# Shaping a nanobody against SMU_442

The starting design is a 115-residue nanobody that meets its target, the bacterial UPF0310 protein SMU_442, mainly through its CDR3 loop. All structures and binding effects here are computed predictions, not measurements.

Target sequence: MVKFWVGVVSENHVKRGVDGGFCQVCHGKGGPLRRMKKGDYLLYYSPKIALDSNQKLQAFTAAGKMKDDRVYQFEMAPDFIPFRRDVEYYRSVQPCPIETARQHPDWKTYASQLRYGHFEVSRDFFMYIFNAMKLE

Starting design: EVQLVESGGGLVQTGDSLRLSCAASGSDISDYDIAWFRQAPGKQRELVARVKDDGSLTYADFAKVRFTISRDTAKQTVYLQMSSLRPEDTAVYYCAVLYMNFVYWGQGTQVTVSS

Predicted structure:
Amino acid sequence: MVKFWVGVVSENHVKRGVDGGFCQVCHGKGGPLRRMKKGDYLLYYSPKIALDSNQKLQAFTAAGKMKDDRVYQFEMAPDFIPFRRDVEYYRSVQPCPIETARQHPDWKTYASQLRYGHFEVSRDFFMYIFNAMKLE
Amino acid sequence: EVQLVESGGGLVQTGDSLRLSCAASGSDISDYDIAWFRQAPGKQRELVARVKDDGSLTYADFAKVRFTISRDTAKQTVYLQMSSLRPEDTAVYYCAVLYMNFVYWGQGTQVTVSS
């Protein structure tokens, strides 16, 4: 059964992941990545443009599908080797602002889960956001 | 932008103690991992100690007994308390924020331990 996930990641991290064809969530931990399976969908919510910015973005910024089941590590610094997973990203998308998400009846539930950084959502909620992100 | 400013380095004698400070601005340090690294001349940069966002601590083997990492979220500062310093602890000590696919480095502070 295909599952649908939200990851909470600043826009600059999302952009690097889209360019590299990978995802990282929850500070680069492996556990959250292992919960997803090949063919599951990932939707990024970005509260800020960058980790080190006070500039709010508050938008969904990317969407993709898990390419395979491989969870691997990548060395960023000595002994800092966060986990990654490869993603087939949709390239022709626009950001979906939080205001659009607030119109969905399930938003109140999912808003309370944003602090966890990675959580499952319904197909209905995912498609609602993704349809708002698609370019026509 | 995250900015990290190390301080507290200097020239000390074998057996002395020294406290390094890493002041962070631009983000709340409780949201990510902060670590001390060191690099001696001609050697690769190596982890000294790391405080994770959940508060748990990690130490390199050489640091486990003699060094203590701590953080003060009110002051947005991470400390490295170094005790029983030896000449082999001579290095540039770097503070770093470790977060997913980014590493943010400070400028470093020199620690020199004489005989």
């Amino acid at each position: 059964m295909v599952k649908f996930w939200v990851g909470v990641v600043s826009e600059n991290h999302v952009k690097r992941g889209v360019d590299g064809g990978f995802c990282q969530v929850c500070h680069g931990k492996g556990g959250p990545l292992r919960r997803m399976k090949k063919g599951d969908y990932l939707l990024y919510y970005s509260p800020k443009i960058a980790l080190d910015s006070n500039q709010k973005l508050q938008a969904f910024t990317a969407a993709g599908k898990m390419k395979d089941d491989r969870v691997y590590q990548f060395e960023m610094a000595p002994d800092f080797i966060p986990f990654r997973r490869d993603v087939e990203y949709y390239r022709s998308v626009q950001p979906c602002p939080i205001e659009t998400a607030r119109q969905h009846p399930d938003w109140k539930t999912y808003a309370s889960q944003l602090r966890y950084g990675h959580f499952e959502v319904s197909r209905d909620f995912f498609m609602y956001i993704f349809n708002a992100m698609k370019l026509e | 932008e995250v900015q990290l400013v190390e301080s507290g380095g200097g020239l000390v004698q074998t057996g002395d103690s020294l406290r390094l400070s890493c002041a962070a601005s631009g983000s709340d340090i409780s949201d990510y991992d902060i670590a001390w690294f060191r690099q001696a001349p001609g050697k690769q940069r190596e982890l000294v100690a790391r405080v994770k966002d959940d508060g748990s601590l990690t130490y390199a083997d050489f640091a486990k007994v003699r060094f203590t990492i701590s953080r003060d979220t009110a002051k947005q500062t991470v400390y490295l308390q170094m005790s029983s310093l030896r000449p082999e602890d001579t290095a540039v000590y770097y503070c770093a924020v470790l977060y997913m696919n980014f590493v943010y480095w400070g400028q470093g502070t020199q620690v020199t331990v004489s005989s």

Residues are numbered sequentially along each chain, not by an antibody scheme. CDR3 residues Y99 to F102 lie against a target surface that includes helix residues H13 and R16 and loop residues Q24 and H27. On either side, binder L98 and V103 meet target F80, in a loop that the framework also touches. CDR1 and the binder's N-terminus reach another target loop at L51 and D52.

## 1. S27A

How would binding shift if the binder took on S27A?

Result: It would probably strengthen. The CDR1 serine only grazes target L51, and alanine makes no lasting contact, so the gain may be indirect. Binder E1 and V2 let go of target D52, while V2 and Y104 settle against target L51 and N101 adds a backbone hydrogen bond to target Q24. This mutant becomes the current lead.

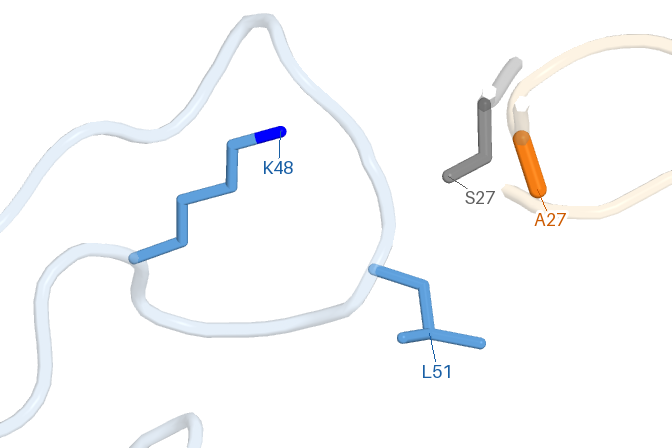
S27A near target K48 and L51, with the old side chain gray, the new one orange and target residues blue. Here and below, any dashes link polar atoms that lie close in one sampled model; the description keeps to bonds found in a majority of the models.

## 2. L98V

Is L98V likely to hurt the interaction?

Result: Yes, it likely hurts badly. In the current lead, this CDR3 leucine rests against target F80, but with valine no reliable binding position emerges. The shorter, beta-branched side chain may fail to reach the ring. Leucine stays.

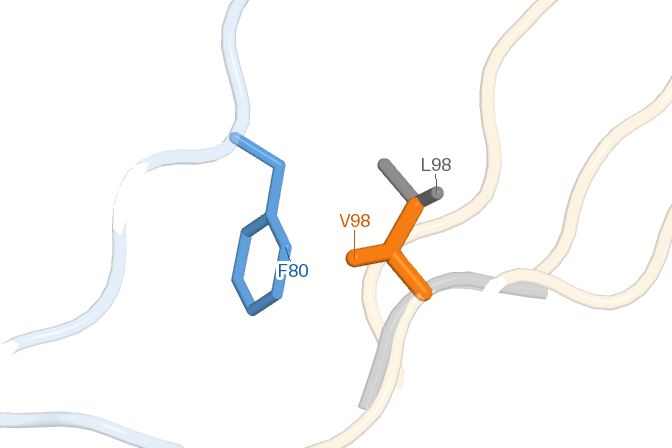
L98V beside target F80.

## 3. F102M

Is F102M predicted to improve on the current lead?

Result: No, the two are roughly equal. The CDR3 phenylalanine touches target N12, H13 and R16. Methionine keeps the last two, while binder M100 loses target V25. A flexible nonpolar chain seems able to stand in for the ring, but the mutation is not kept.

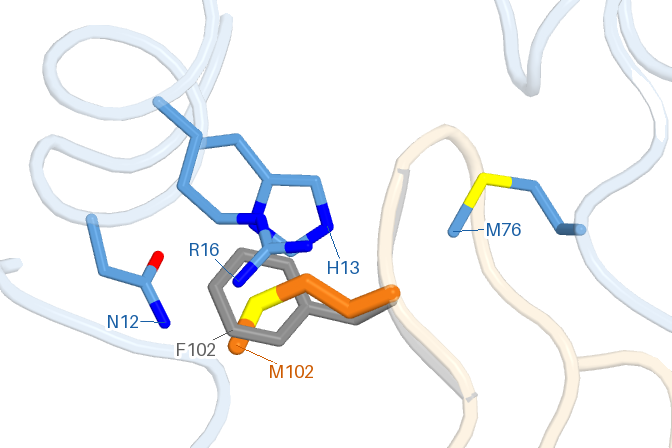
F102M with target N12, H13, R16 and M76.

## 4. L98F

True or false: the L98F mutant and the current lead bind about equally?

Result: False; the mutant is predicted to bind far worse. It has no dependable fit, although phenylalanine could in principle stack with target F80, leucine's partner. Together with L98V, this suggests that shape matters here as well as hydrophobicity. The lead is unchanged.

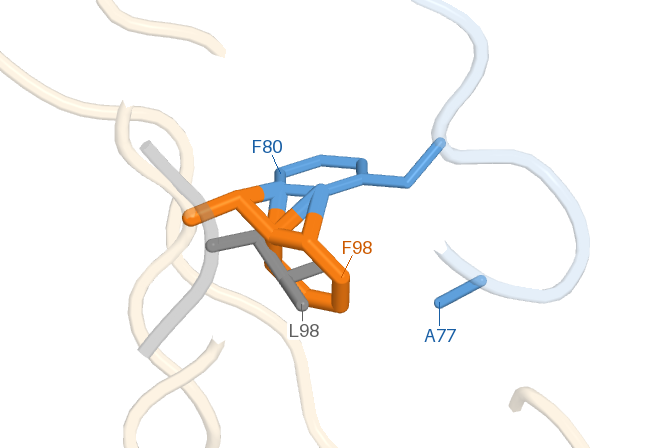
L98F with target A77 and F80.

## 5. R50T, D53G, L98Y and F102Y

Is binding preserved with R50T, D53G, L98Y and F102Y together?

Result: No, predicted binding falls sharply. In the current lead, CDR2 residues R50 and D53 hydrogen-bond to the target's D79 backbone and H27 respectively, while L98 meets target F80 and F102 the helix. The mutant cannot be placed with confidence and is dropped. No single mutation can be blamed.

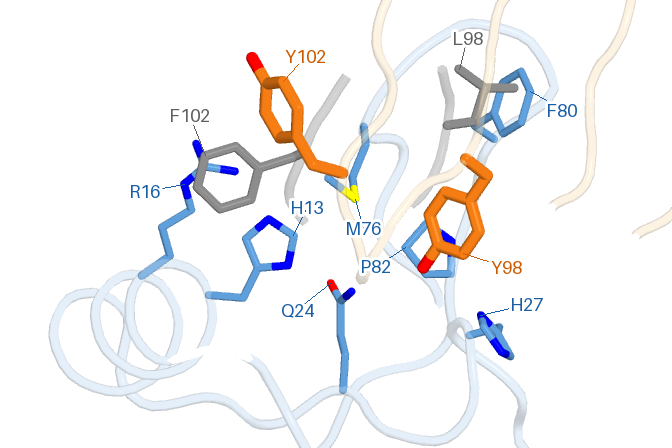
F102Y and L98Y amid target residues including H13, R16 and F80.

## 6. V103F

How does V103F rate as a change to binding?

Result: Very harmful, most likely. This CDR3 valine nestles against target M76 and F80. Phenylalanine leaves the complex without a clear arrangement, perhaps because its ring does not fit the space that valine fills. Valine stays.

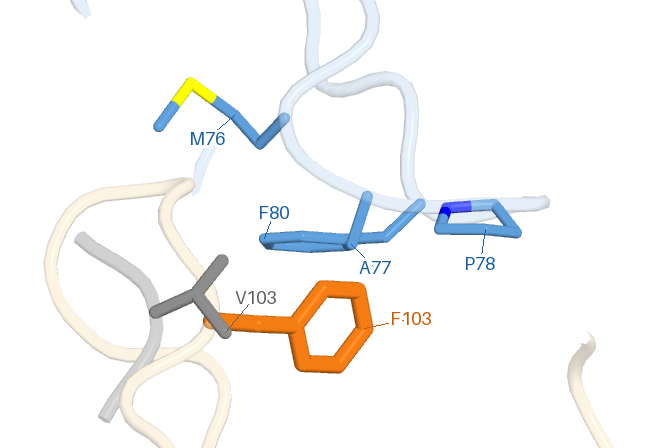
V103F laid onto the earlier design's pose, with target M76, A77, P78 and F80.

## 7. Y104I

What would Y104I do to binding?

Result: It would likely weaken it. The CDR3 tyrosine leans on target L51, whereas isoleucine finds no steady partner. Binder V2 also moves from target L51 to D52, and hydrogen bonds from binder M100 and N101 rearrange. Reduced cover of target L51 may explain the decline, and the mutation is dropped.

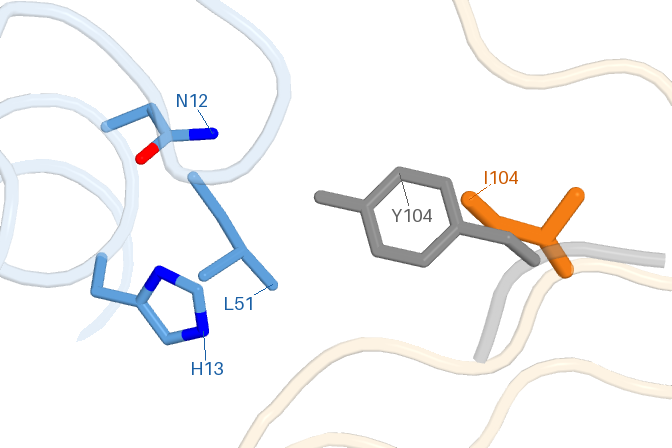
Y104I with target N12, H13 and L51.

## 8. R50K

Would R50K be expected to hurt the interaction?

Result: Yes, severely. The CDR2 arginine hydrogen-bonds to the backbone of target D79, and the lysine mutant finds no convincing placement. Both residues are positive, so arginine's reach or hydrogen-bonding geometry may be what counts. Arginine is retained.

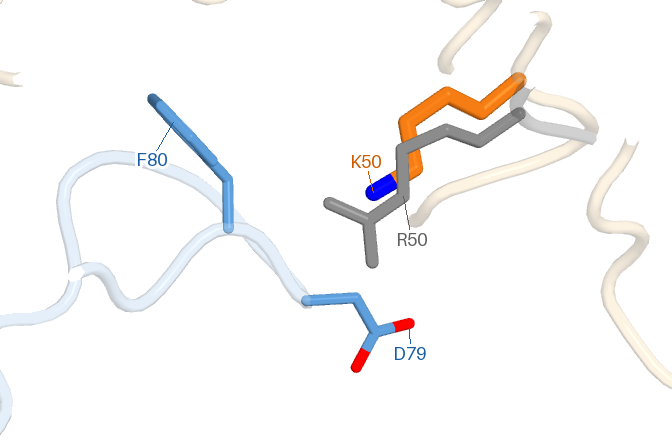
R50K with target D79 and F80.

## 9. Y32P, Y99F, F102W and V103I

Is the combination of Y32P, Y99F, F102W and V103I predicted to be an improvement?

Result: No, it is a large step backward. In the current lead, Y32 touches target L51, Y99 spans target H13, H27 and L51, F102 lies along the helix, and V103 meets target M76 and F80. Proline could distort CDR1, or the larger side chains could crowd CDR3, but without a trustworthy structure the cause remains open. None is kept.

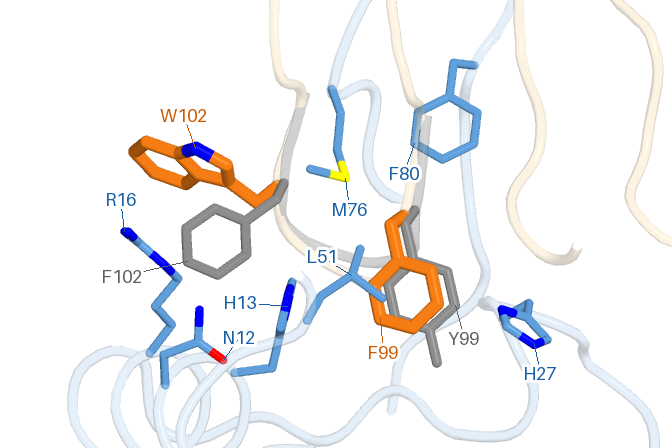
Y99F and F102W amid target residues including H13, R16, H27 and L51.

## 10. Y99R

True or false: Y99R leaves binding about equal to that of the current lead?

Result: False; computed binding is far worse. Tyrosine contacts target H13, H27 and L51 and makes a backbone hydrogen bond to H13. The arginine mutant has no well-defined pose, possibly because a long, positive side chain is unwelcome near the histidines. It is set aside.

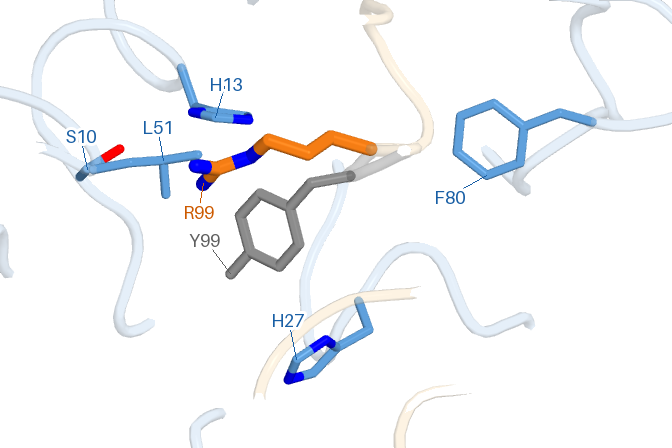
Y99R laid onto the earlier design's pose, with target residues including H13, H27 and L51.

## 11. F102Y

Is binding preserved with F102Y alone?

Result: No, it is predicted to fall. Of phenylalanine's target partners N12, H13 and R16, tyrosine keeps only R16. Backbone hydrogen bonds from binder Y99 to target H13 and from binder N101 to target R16 disappear, though N101 gains a hydrogen bond to H13. The added hydroxyl may disturb the fit along the helix. Phenylalanine stays.

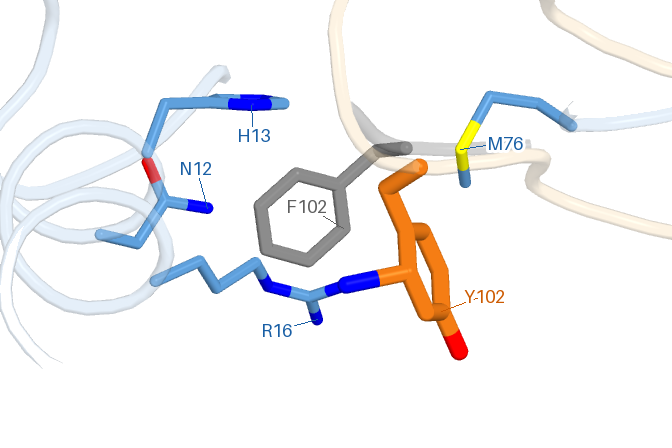
F102Y with target N12, H13, R16 and M76.

## 12. L98R, N101M, F102S and V103A

How do L98R, N101M, F102S and V103A rate together?

Result: Very harmful, most likely. They put a charge where leucine meets target F80, remove the amide that bonds to the target's H13 backbone, and shrink the side chains facing target R16 and M76. No credible complex results, and the effects cannot be separated. The current lead stands.

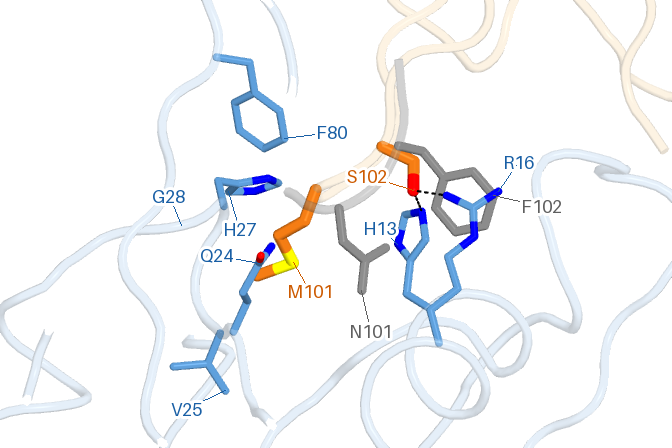
N101M and F102S amid target residues including H13, R16 and Q24.

## 13. V103A

How would binding shift with V103A alone?

Result: It would likely weaken greatly. Alanine lacks two of the methyl groups that valine offers target M76 and F80, and the mutant's placement becomes uncertain. Since phenylalanine also fares badly, the site appears to need a closely matched size. Valine stays.

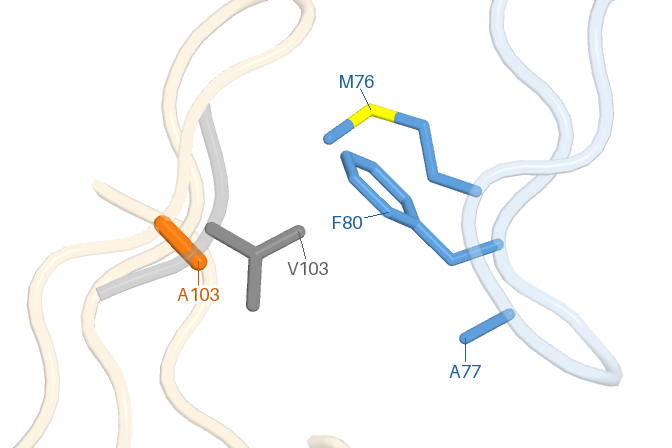
V103A with target M76, A77 and F80.

## 14. D28N, D31Y, M100P and N101W

Are D28N, D31Y, M100P and N101W together likely to hurt the interaction?

Result: No, they are predicted to help. In CDR3, W101 gives up asparagine's hydrogen bonds but spreads its broad ring across target V9, H13, G17, F22, C23, Q24 and Y44. P100 keeps methionine's contact with target H27, leaves V9, H13 and V25, and reaches G28, F80 and P82, with a backbone hydrogen bond to Q24.

In CDR1, position 28 still has no steady contact, and Y31 only brushes target H27, where aspartate makes a backbone hydrogen bond. Binder D53 and Y99 also lose hydrogen bonds, and V2 shifts from target L51 to D52. Better nonpolar burial may outweigh the lost bonds, though no mutation can take sole credit. This mutant becomes the current lead.

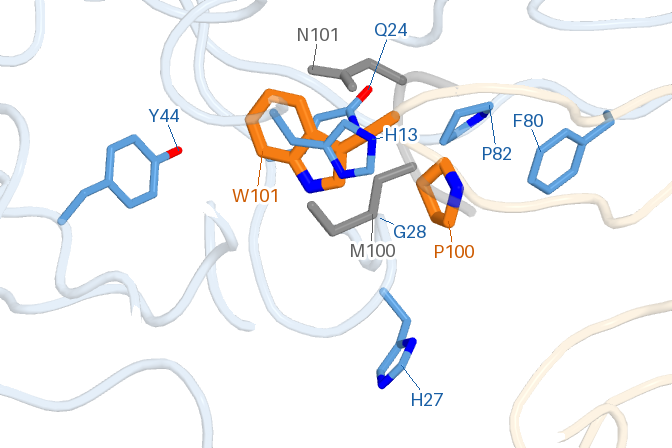
N101W and M100P amid target residues including H13, Q24, H27, Y44 and F80.

## 15. Y99D

Is Y99D predicted to improve on the current lead?

Result: Yes, it is an improvement. Tyrosine's packing against target H13 and L51 gives way to a hydrogen bond from aspartate to H13. Binder Y31 now meets target L51 and D52, and N28 gains a backbone hydrogen bond to D52 as E1 and V2 release it. A short acceptor plausibly suits the histidine, consistent with arginine's poor showing in the earlier lead. Y99D is carried forward.

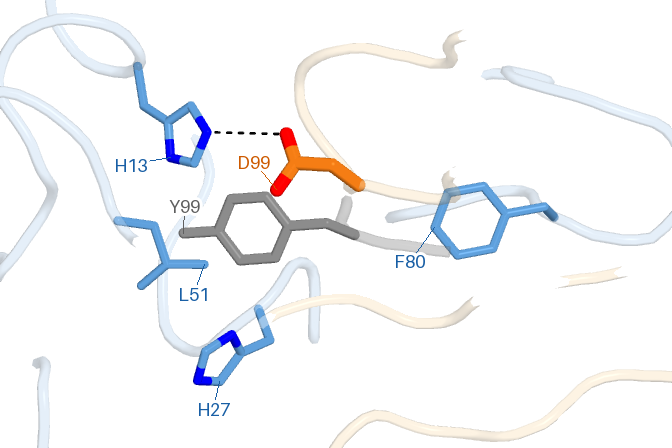
Y99D with target H13, H27, L51 and F80.

## 16. Y32F, L98I, D99W and P100T

True or false: a mutant with Y32F, L98I, D99W and P100T binds about as well as the current lead?

Result: False; it is expected to bind far worse. The mutations remove the groups through which Y32 and D99 hydrogen-bond to target D52 and H13, and reshape both L98 and P100 beside target F80. No reliable structure shows which matters most, and all are discarded.

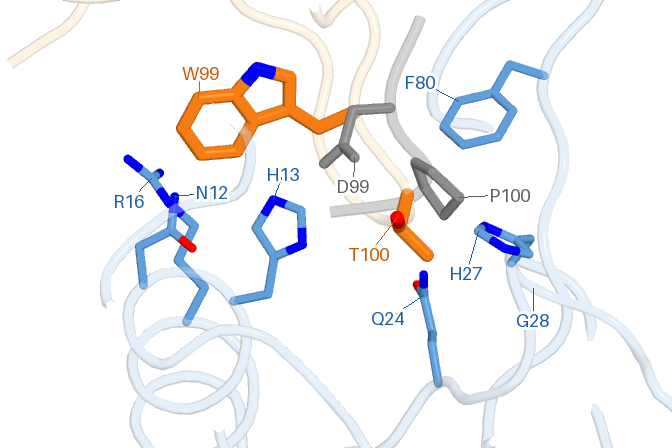
P100T and D99W amid target residues including H13, Q24, H27 and F80.

## 17. N28Y

Is binding preserved in the N28Y mutant?

Result: Yes, predicted binding is essentially preserved. Both residues rest against target D52 and hydrogen-bond to it through their backbone, which may explain why the side chain matters little. Asparagine stays.

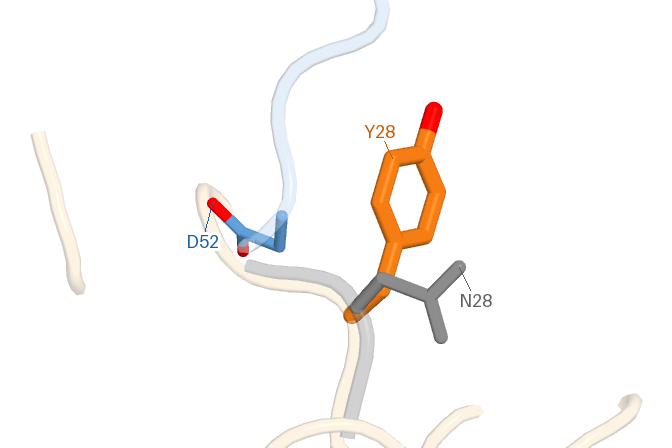
N28Y beside target D52.

## The final design

The best design is mutant 15, which carries S27A, D28N, D31Y, Y99D, M100P and N101W. It is predicted to bind far better than the start, with a confidently modelled interface.

Final sequence: EVQLVESGGGLVQTGDSLRLSCAASGANISYYDIAWFRQAPGKQRELVARVKDDGSLTYADFAKVRFTISRDTAKQTVYLQMSSLRPEDTAVYYCAVLDPWFVYWGQGTQVTVSS

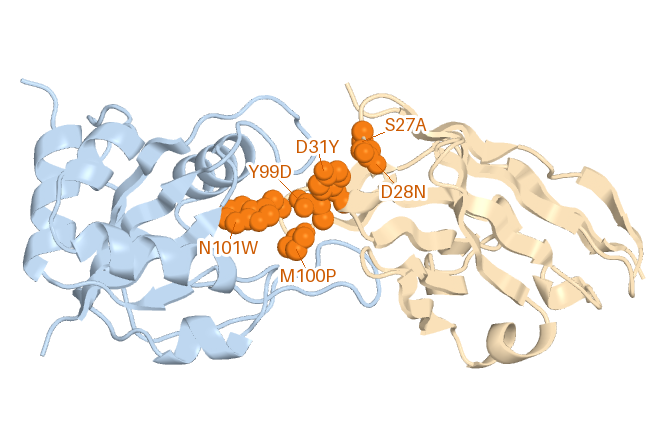
The final complex, with the target pale blue, the binder pale orange and side chains that differ from the start as orange spheres.

## What this target wants

The predictions favor an interface carried by CDR3, with leucine at 98 and valine at 103 against target F80 and a short hydrogen-bond acceptor, aspartate, at 99 facing target H13. Proline at 100 and tryptophan at 101 supply broad packing, although their support comes from a combined mutant. Position 102 suits nonpolar phenylalanine or methionine along the target helix.

Around this core, the predictions favor alanine at 27 and keeping binder R50 and Y104. CDR1 tyrosines 31 and 32 cover target L51 and D52, while position 28 accepts asparagine or tyrosine. The changes predicted to be worth avoiding are resizing 98 or 103, arginine at 99, a hydroxyl on the ring at 102, isoleucine at 104 and even the conservative lysine at 50.